Scientist: A tryptophan, the only one in the chain, marks the site on our target, a bacterial peptidyl-prolyl cis-trans isomerase. The binder is a 73-residue minibinder.

The target sequence: MKTLALFLGTLTFACAASAAAPAASAPAAPAAPAAPAAAPQTLASGMTIQHLIKGNGASPKATDSVQVHYRGTLADGTEFDSSYKRGQPISFPLNRVIPCWTEGVQAMQVGGKAKLTCPPATAYGARGVPGTIPPNATLTFEVVLLGIGG

The starting binder: QVEIDKIYDLMKEIASLLKKNPELRKSKLGRDFVEKSLDFFKPGRKEEAPEKEKEEFHSFLKENLKKVKKALQ

In silico complex, binder last:
């Protein structure tokens, strides 16, 4: 009885199966949380929005109330206002704010963070806010959209 | 009925005094002025504020100015 030659060829299948199990399955890095910030986008009023974090929720409409954290700075970098200094988020109707925010925040999604650049015509204009915001100031806001009310 | 121009005039006077007196600007009087001013204008209607809000802010400004002037004497 010749019992030897037939199954020796079958042993080679075991070698092919995987000494090289995907040892490369380790992800090389945690997903970087920060993709590079998107390029600034100019909107109809002349304000610009730069999405720092795009968010994945709904976008508000002008008739909505929104809840945000924000920081406002002058052109020289001076911080004139911050919800963080107040220790809590602020809520407001989006149709009752400066035009820059009315337009810019509608372009955001809940969970998003954006940098808004507001020309004076879209902000506090020629009068400014005496003692705090100079006349004809371009303002920068960093806004985190936390939610839409209602 | 409070005109917005009267509010601006009071704010300019207070801001001028606080600019000339840095210690007073750092005090509670100075911080209250900045906080209330930003609350009145911050992301709100910079025109056509409800009359009640204008009256309240105008009263605050009159008292704040009185206290600032008293502190300077």
């Amino acid at each position: 009885m010749k019992t030897l030659a037939l199954f020796l060829g079958t042993l080679t299948f075991a070698c092919a199966a995987s000494a090289a199990a995907p040892a490369a399955s380790a992800p090389a890095a945690p997903a970087a949380p920060a993709a590079p910030a998107a390029a600034p986008q100019t909107l109809a009023s002349g304000m610009t929005i730069q999405h720092l974090i795009k968010g994945n929720g709904a976008s508000p409409k002008a008739t909505d109330s929104v809840q945000v954290h924000y920081r406002g700075t002058l052109a020289d970098g001076t911080e004139f206002d911050s919800s963080y200094k107040r220790g809590q988020p602020i809520s407001f109707p989006l149709n009752r704010v400066i035009p820059c925010w009315t337009e810019g925040v509608q372009a955001m999604q809940v969970g998003g963070k954006a940098k808004l650049t507001c020309p004076p015509a879209t902000a506090y204009g020629a009068r400014g806010v005496p003692g705090t915001i100079p006349p004809n100031a371009t303002l920068t806001f960093e806004v985190v959209l936390l939610g839409i009310g209602g | 009925q409070v005109e917005i121009d009267k509010i601006y005039d009071l704010m300019k006077e207070i801001a001028s005094l606080l600019k000339k007196n840095p210690e007073l600007r750092k005090s509670k009087l100075g911080r209250d002025f900045v906080e209330k001013s930003l609350d009145f204008f911050k992301p709100g209607r910079k025109e056509e504020a409800p009359e009640k809000e204008k009256e309240e802010f105008h009263s605050f400004l009159k008292e704040n100015l009185k206290k600032v002037k008293k502190a300077l004497q």

Colleague: That is the target's Trp101. Nothing here is measured; structures and outcomes alike are predictions. Each trial alters the best binder so far, the incumbent, and is compared with it.

Scientist: With R25F+D39S, is the binder predicted to hold on any differently?

Colleague: Not really, so the incumbent stays. Arg25, in the binder's second helix, hydrogen-bonds to the backbone of target Gly131, which phenylalanine only brushes. Neither residue at binder position 39 makes steady contact. The hydrogen bond looks dispensable.

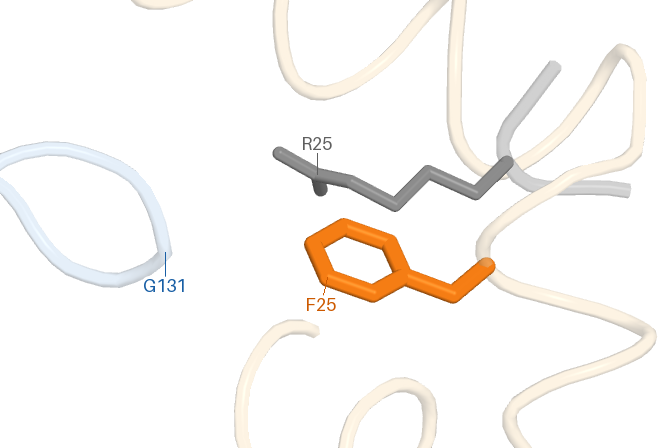
R25F beside target Gly131, with the old side chain gray, the new one orange and target residues blue. Only one of the repeated predictions is pictured each time, with dashes for its possible hydrogen bonds; a bond that most other predictions lack is treated as absent in the text.

Scientist: What's the predicted outcome of Y8D+F41L?

Colleague: A reduction. Tyr8, in the binder's first helix, lies against target Arg127 and Pro130, and Phe41, in its third, against target Tyr124 and Val129. With both rings gone, the variant cannot be placed reliably, and either loss could be responsible.

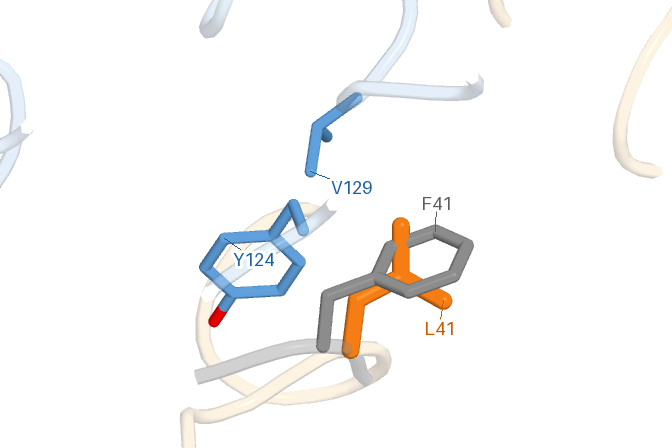
F41L with target Tyr124 and Val129.

Scientist: Is K42F+P50Y likely to strengthen binding?

Colleague: Yes, greatly, and it becomes the incumbent. Binder Lys42 holds a positive charge near target Arg86. As the binder repositions, Phe42 instead nestles among target Tyr70, Trp101, Tyr124 and Phe141, plausibly trading repulsion for aromatic burial. In the fourth helix, Tyr50 meets target Arg96 where proline made no steady contact, so credit may be shared.

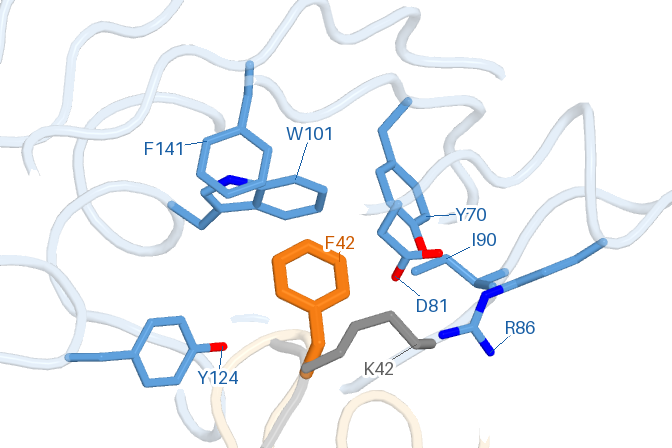
K42F among target Tyr70, Asp81, Arg86, Ile90, Trp101, Tyr124 and Phe141.

Scientist: Does F41P+Y50P retain less predicted affinity than the incumbent?

Colleague: No, about the same, and it isn't kept. Binder position 41 gives up target Tyr124 and Val129, position 50 loses target Arg96, and Phe42 loses much of its aromatic surroundings. But the binder resettles, with its Leu38 taking over a backbone hydrogen bond to Tyr124, which may compensate.

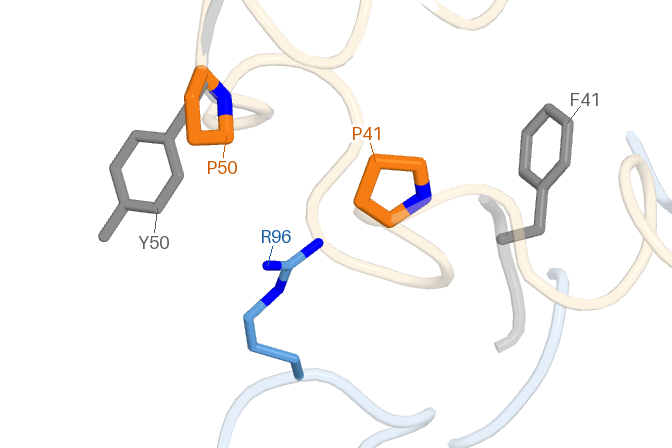
F41P+Y50P near target Arg96, with the old binder laid onto the new pose.

Scientist: After F33I+V34L, how well does it bind?

Colleague: Probably far less well. In the binder's third helix, position 33 loses its light touch on target Pro130 and Gly131, while position 34 moves from grazing target Thr132 to resting on Gly131. Binder Phe41 loses its hydrogen bond to target Tyr124, but others form, so the contacts hardly explain the drop.

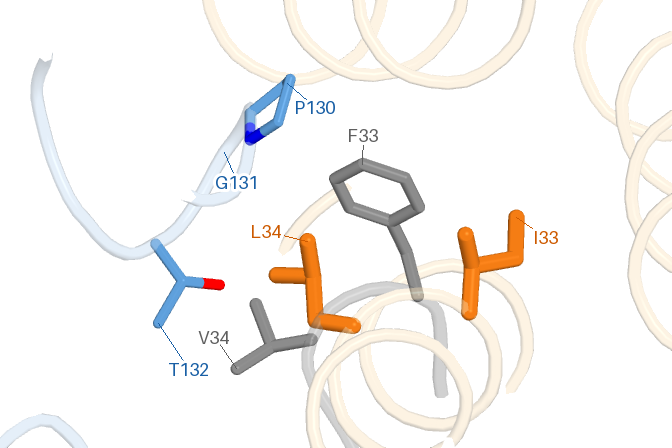
F33I+V34L with target Pro130, Gly131 and Thr132.

Scientist: Does Y8E+D39E make a weaker binder in the predictions?

Colleague: Yes, much weaker. Binder Glu8 keeps target Pro130 but loses Arg127. Binder Asp39 has a salt bridge to target Arg86 in the incumbent, which the longer glutamate fails to keep. The binder moves, and its Asp5 also loses a bridge to Arg127, so several losses may add up.

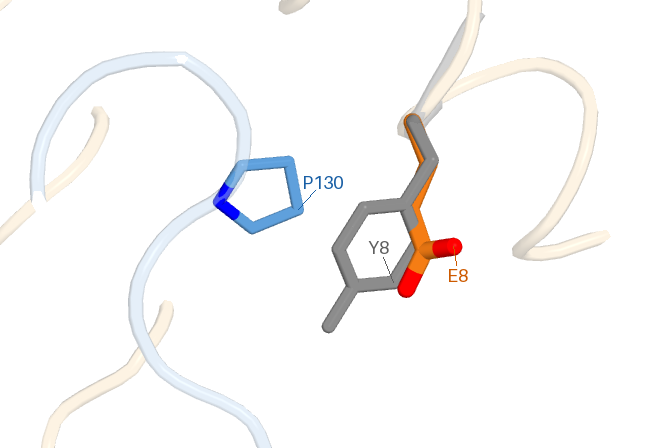
Y8E near target Pro130, with the old binder laid onto the new pose.

Scientist: If we swap in I4V+M11F, does the modelled grip change?

Colleague: Yes, it loosens badly, and no dependable arrangement emerges. In the binder's first helix, Ile4 has no steady target contact, while Met11 rests on target Pro130. A rigid ring may fit poorly where flexible methionine sits, though the pair isn't separated.

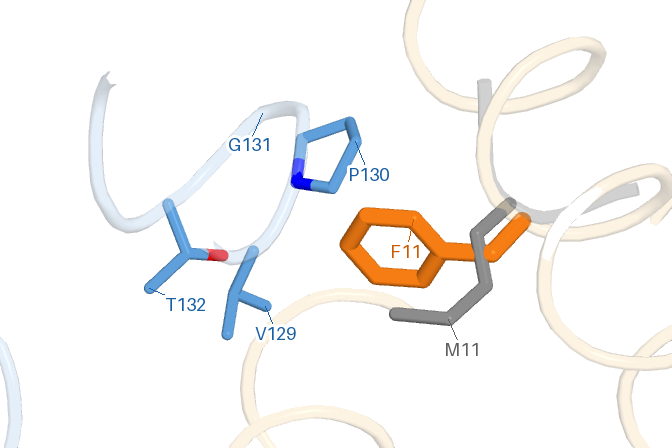
M11F with target Val129, Pro130, Gly131 and Thr132.

Scientist: What outcome is expected from K12R+F42K?

Colleague: A large reduction. Binder position 12 loses target Pro130, and in the displaced binder Lys42 only skims target Tyr124. Tyr50 is still present, so it apparently cannot sustain the earlier gain here.

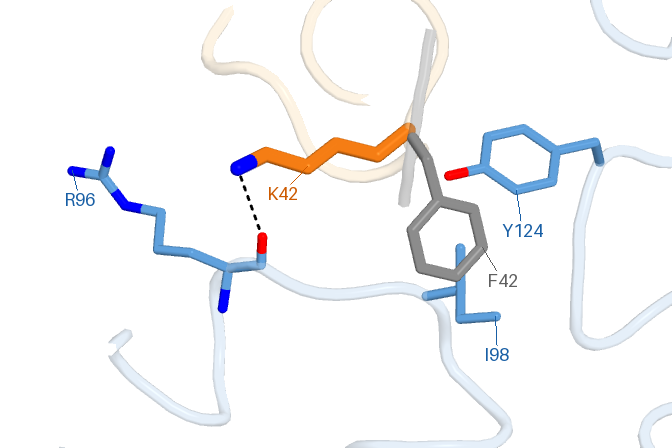
F42K near target Arg96, Ile98 and Tyr124, with the old binder laid onto the new pose.

Scientist: Is I4G+F42R likely to tighten binding?

Colleague: No, it probably weakens it severely. Binder position 4 has no steady contact either way, although glycine can destabilize a helix. Arg42 trades the aromatic pocket for a like charge near target Arg86. Together with the lysine result, that suggests position 42 needs an uncharged, hydrophobic side chain.

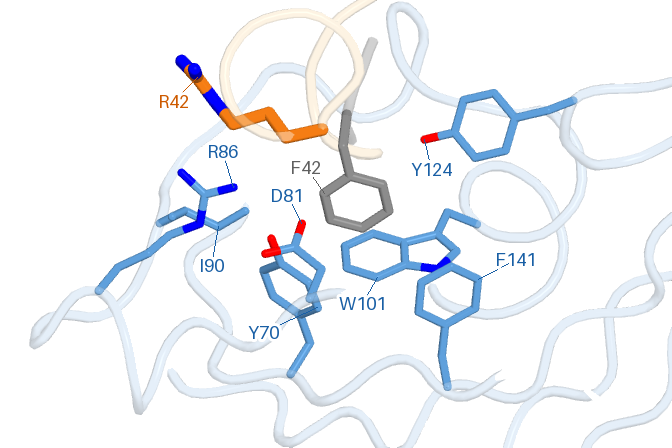
F42R among target Tyr70, Asp81, Arg86, Ile90, Trp101, Tyr124 and Phe141.

Scientist: Does R25K+G44N have less computed affinity than the incumbent?

Colleague: No, more, and it takes over. Neither residue at binder position 25 makes steady contact in this comparison. In the binder's loop, Gly44 only grazes the target, whereas Asn44 lies against target Arg96 and Val97, with a backbone-to-backbone hydrogen bond to Arg96. Binder Phe42 shifts from target Tyr70 and Phe141 toward Val97 and Ile98, pairing backbones with Ile98. That pairing plausibly explains the gain.

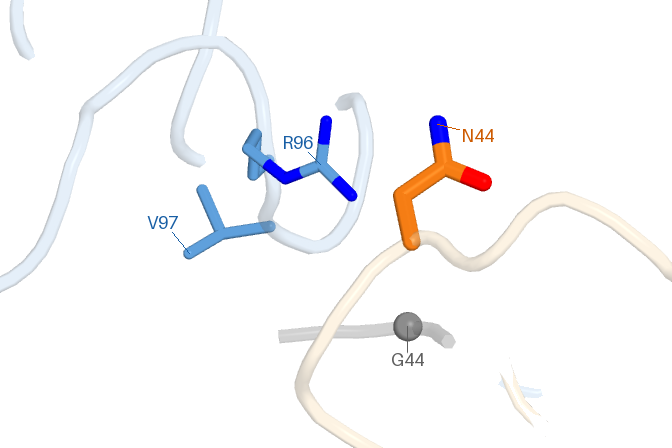
G44N with target Arg96 and Val97, with the old binder laid onto the new pose.

Scientist: How well does it bind after Y8D+S37G?

Colleague: Probably much less well. Binder Asp8 forms a salt bridge with target Arg127, but Tyr8's contact with Pro130 goes, as does binder Asp5's bridge, and the binder reorients. Gly37 grazes target Val129 as serine did, but may loosen the third helix. A new salt bridge need not be a net gain.

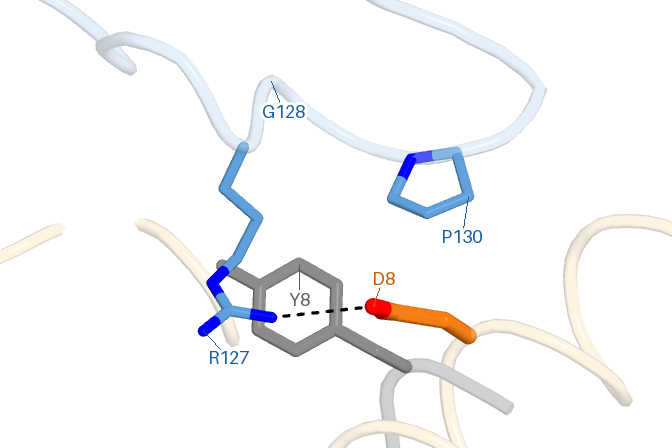
Y8D with target Arg127, Gly128 and Pro130.

Scientist: Is M11F+F41M predicted to be a weaker binder?

Colleague: Yes, far weaker, with no trustworthy placement. In the incumbent, Met11 covers target Val129 and Pro130, and Phe41 covers target Tyr124 and Val129. Exchanging them preserves hydrophobicity, so shape may matter. Both variants carrying Phe11 fare this way.

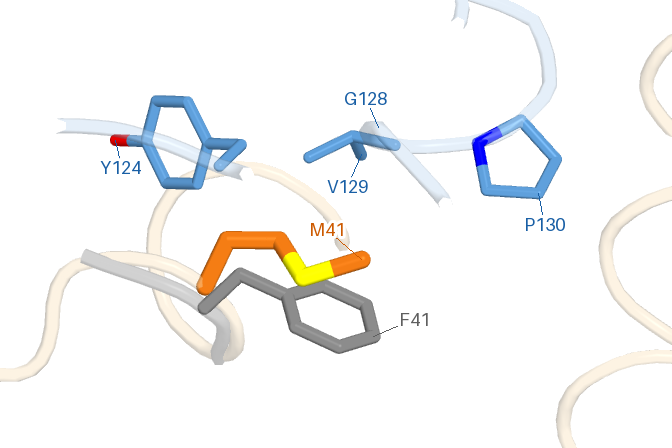
F41M near target Tyr124, Gly128, Val129 and Pro130, with the variant laid onto the earlier design's pose.

Scientist: With V34T+P43F, does the predicted hold differ?

Colleague: Yes, it holds on better and becomes the incumbent. Binder Pro43 only brushes target Arg96 and Val97, while Phe43 reaches from the loop onto target Phe92 and Val97, a natural surface for a ring. Binder Thr34 sits more fully against target Thr132 than valine did. Either could contribute.

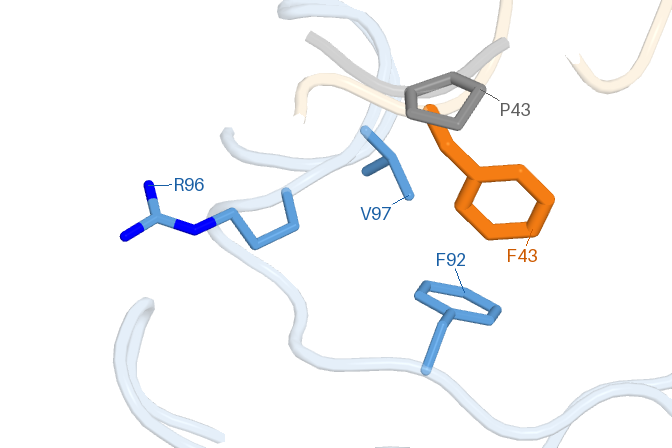
P43F with target Phe92, Arg96 and Val97.

Scientist: What's the computed outcome of E35D+K46Q?

Colleague: No meaningful shift, so it isn't adopted. Binder Glu35 leans on target Arg86; aspartate adds a salt bridge there but approaches the like-charged target Asp81. Binder Gln46 removes lysine's repulsion with target Arg96, along with most of the contact. These effects may cancel.

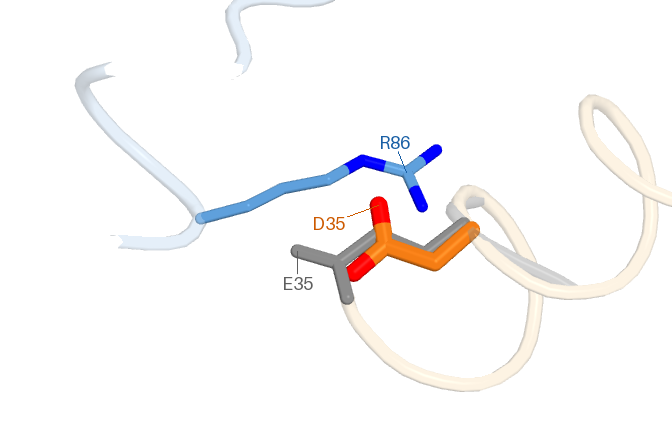
E35D beside target Arg86.

Scientist: Is I4F+F33R likely to improve affinity?

Colleague: No, it probably lowers it. Binder position 4 loses a faint contact with target Arg127. Binder Arg33 hydrogen-bonds to the backbone of target Pro130, which phenylalanine only brushed. The contacts don't explain the decline; perhaps Phe33 supports the binder's own fold.

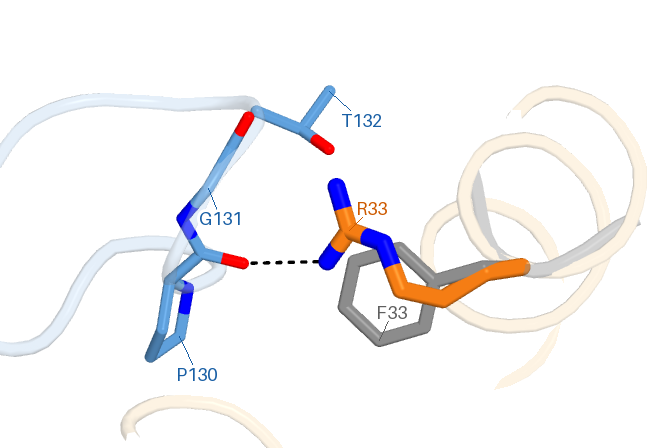
F33R with target Pro130, Gly131 and Thr132.

Scientist: Does Y8R+N44R retain less predicted affinity?

Colleague: No, about the same, and the incumbent stands. Binder Arg8 loses target Pro130 but lies along Arg127 and hydrogen-bonds to the backbones of Arg127 and Gly128, perhaps offsetting the like charge. Binder Arg44 keeps the backbone bond to target Arg96 and adds contact with Ile98, so that bond doesn't require asparagine.

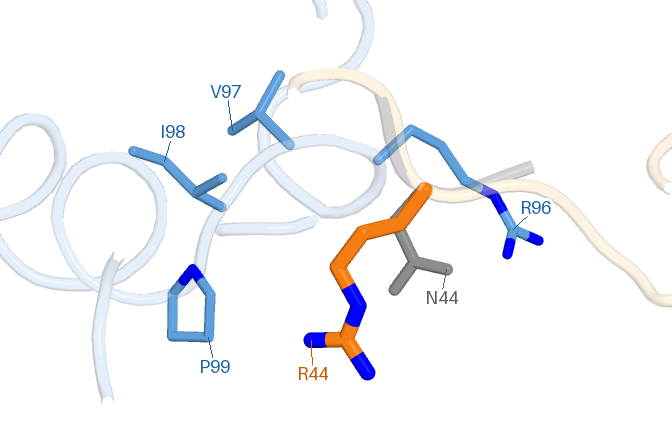
N44R with target Arg96, Val97, Ile98 and Pro99.

Scientist: After E35R+L38F, how well does it bind?

Colleague: Probably far less well. Binder Arg35 still touches target Arg86, but now with a like charge. Leu38, in the binder's third helix, spans target Phe80, Asp81, Thr132 and Ile133; phenylalanine trades Thr132 and Ile133 for Tyr124. Repulsion, poor fit or both could be responsible.

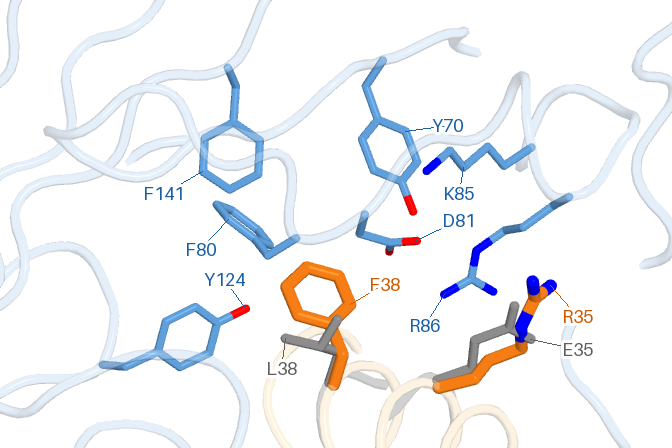
E35R+L38F with target Tyr70, Phe80, Asp81, Lys85, Arg86, Tyr124 and Phe141.

Scientist: Does E35Y+K46L weaken modelled binding?

Colleague: No, it is essentially unchanged, and the pair isn't kept. Binder Tyr35 rests on target Arg86 as glutamate did, and Leu46 on target Arg96 without lysine's charge. Both positions seem tolerant of neutral side chains.

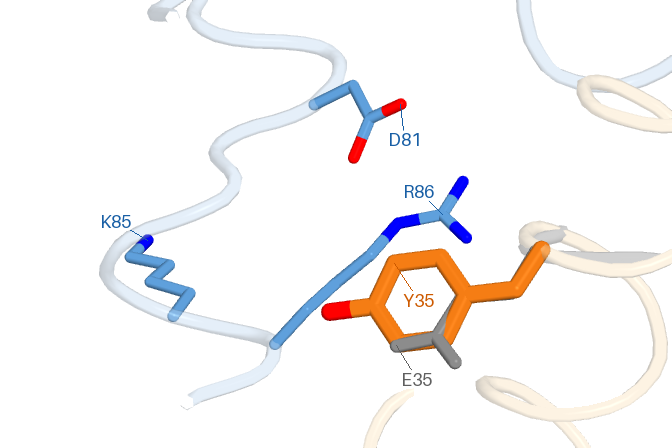
E35Y with target Asp81, Lys85 and Arg86.

Scientist: If we swap in M11Y+A15N, is the hold expected to change?

Colleague: Yes, it slips badly. Binder Tyr11 keeps target Val129 and Pro130 and adds a hydrogen bond to the Pro130 backbone, but binder Tyr8 and Lys12 both lose that proline. Asn15 skims target Pro130 and Gly131 as alanine did. The ring may crowd out its neighbors.

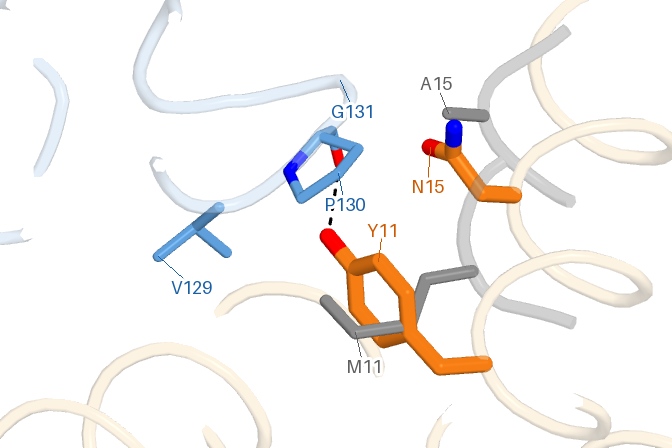
M11Y+A15N with target Val129, Pro130 and Gly131.

Scientist: Which design comes out best overall?

Colleague: The one carrying R25K+V34T+K42F+P43F+G44N+P50Y. It is predicted to bind far better than the start, with a confidently modelled interface.

Its sequence: QVEIDKIYDLMKEIASLLKKNPELKKSKLGRDFTEKSLDFFFFNRKEEAYEKEKEEFHSFLKENLKKVKKALQ

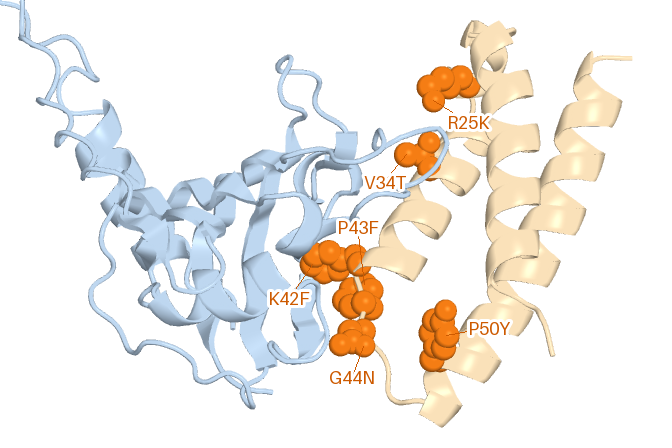
The whole final complex, target pale blue and binder pale orange, with side chains that differ from the start as orange spheres.

Scientist: So what does this target want from a binder?

Colleague: The predictions favor a hydrophobic center: binder Phe42 against target Val97, Ile98, Trp101 and Tyr124, Phe43 on target Phe92 and Val97, and Leu38 between target Phe80 and Ile133. Backbone hydrogen bonds from binder positions 42 and 44 secure the target's Arg96 to Ile98 loop, with asparagine or arginine serving at 44.

Binder Tyr8, Met11, Lys12 and Phe41 cover the target's Tyr124 to Pro130 stretch, and Thr34 meets target Thr132. Binder Asp5 and Asp39 pair with target Arg127 and Arg86. Binder positions 25 and 46 look tolerant, as does 35 with acidic or neutral residues.

Since substitutions come in pairs, individual blame is uncertain. Still, the predictions favor keeping Phe33 and avoiding positive charge at binder positions 35 and 42, acids at 8, and aromatic rings at 11 and 38.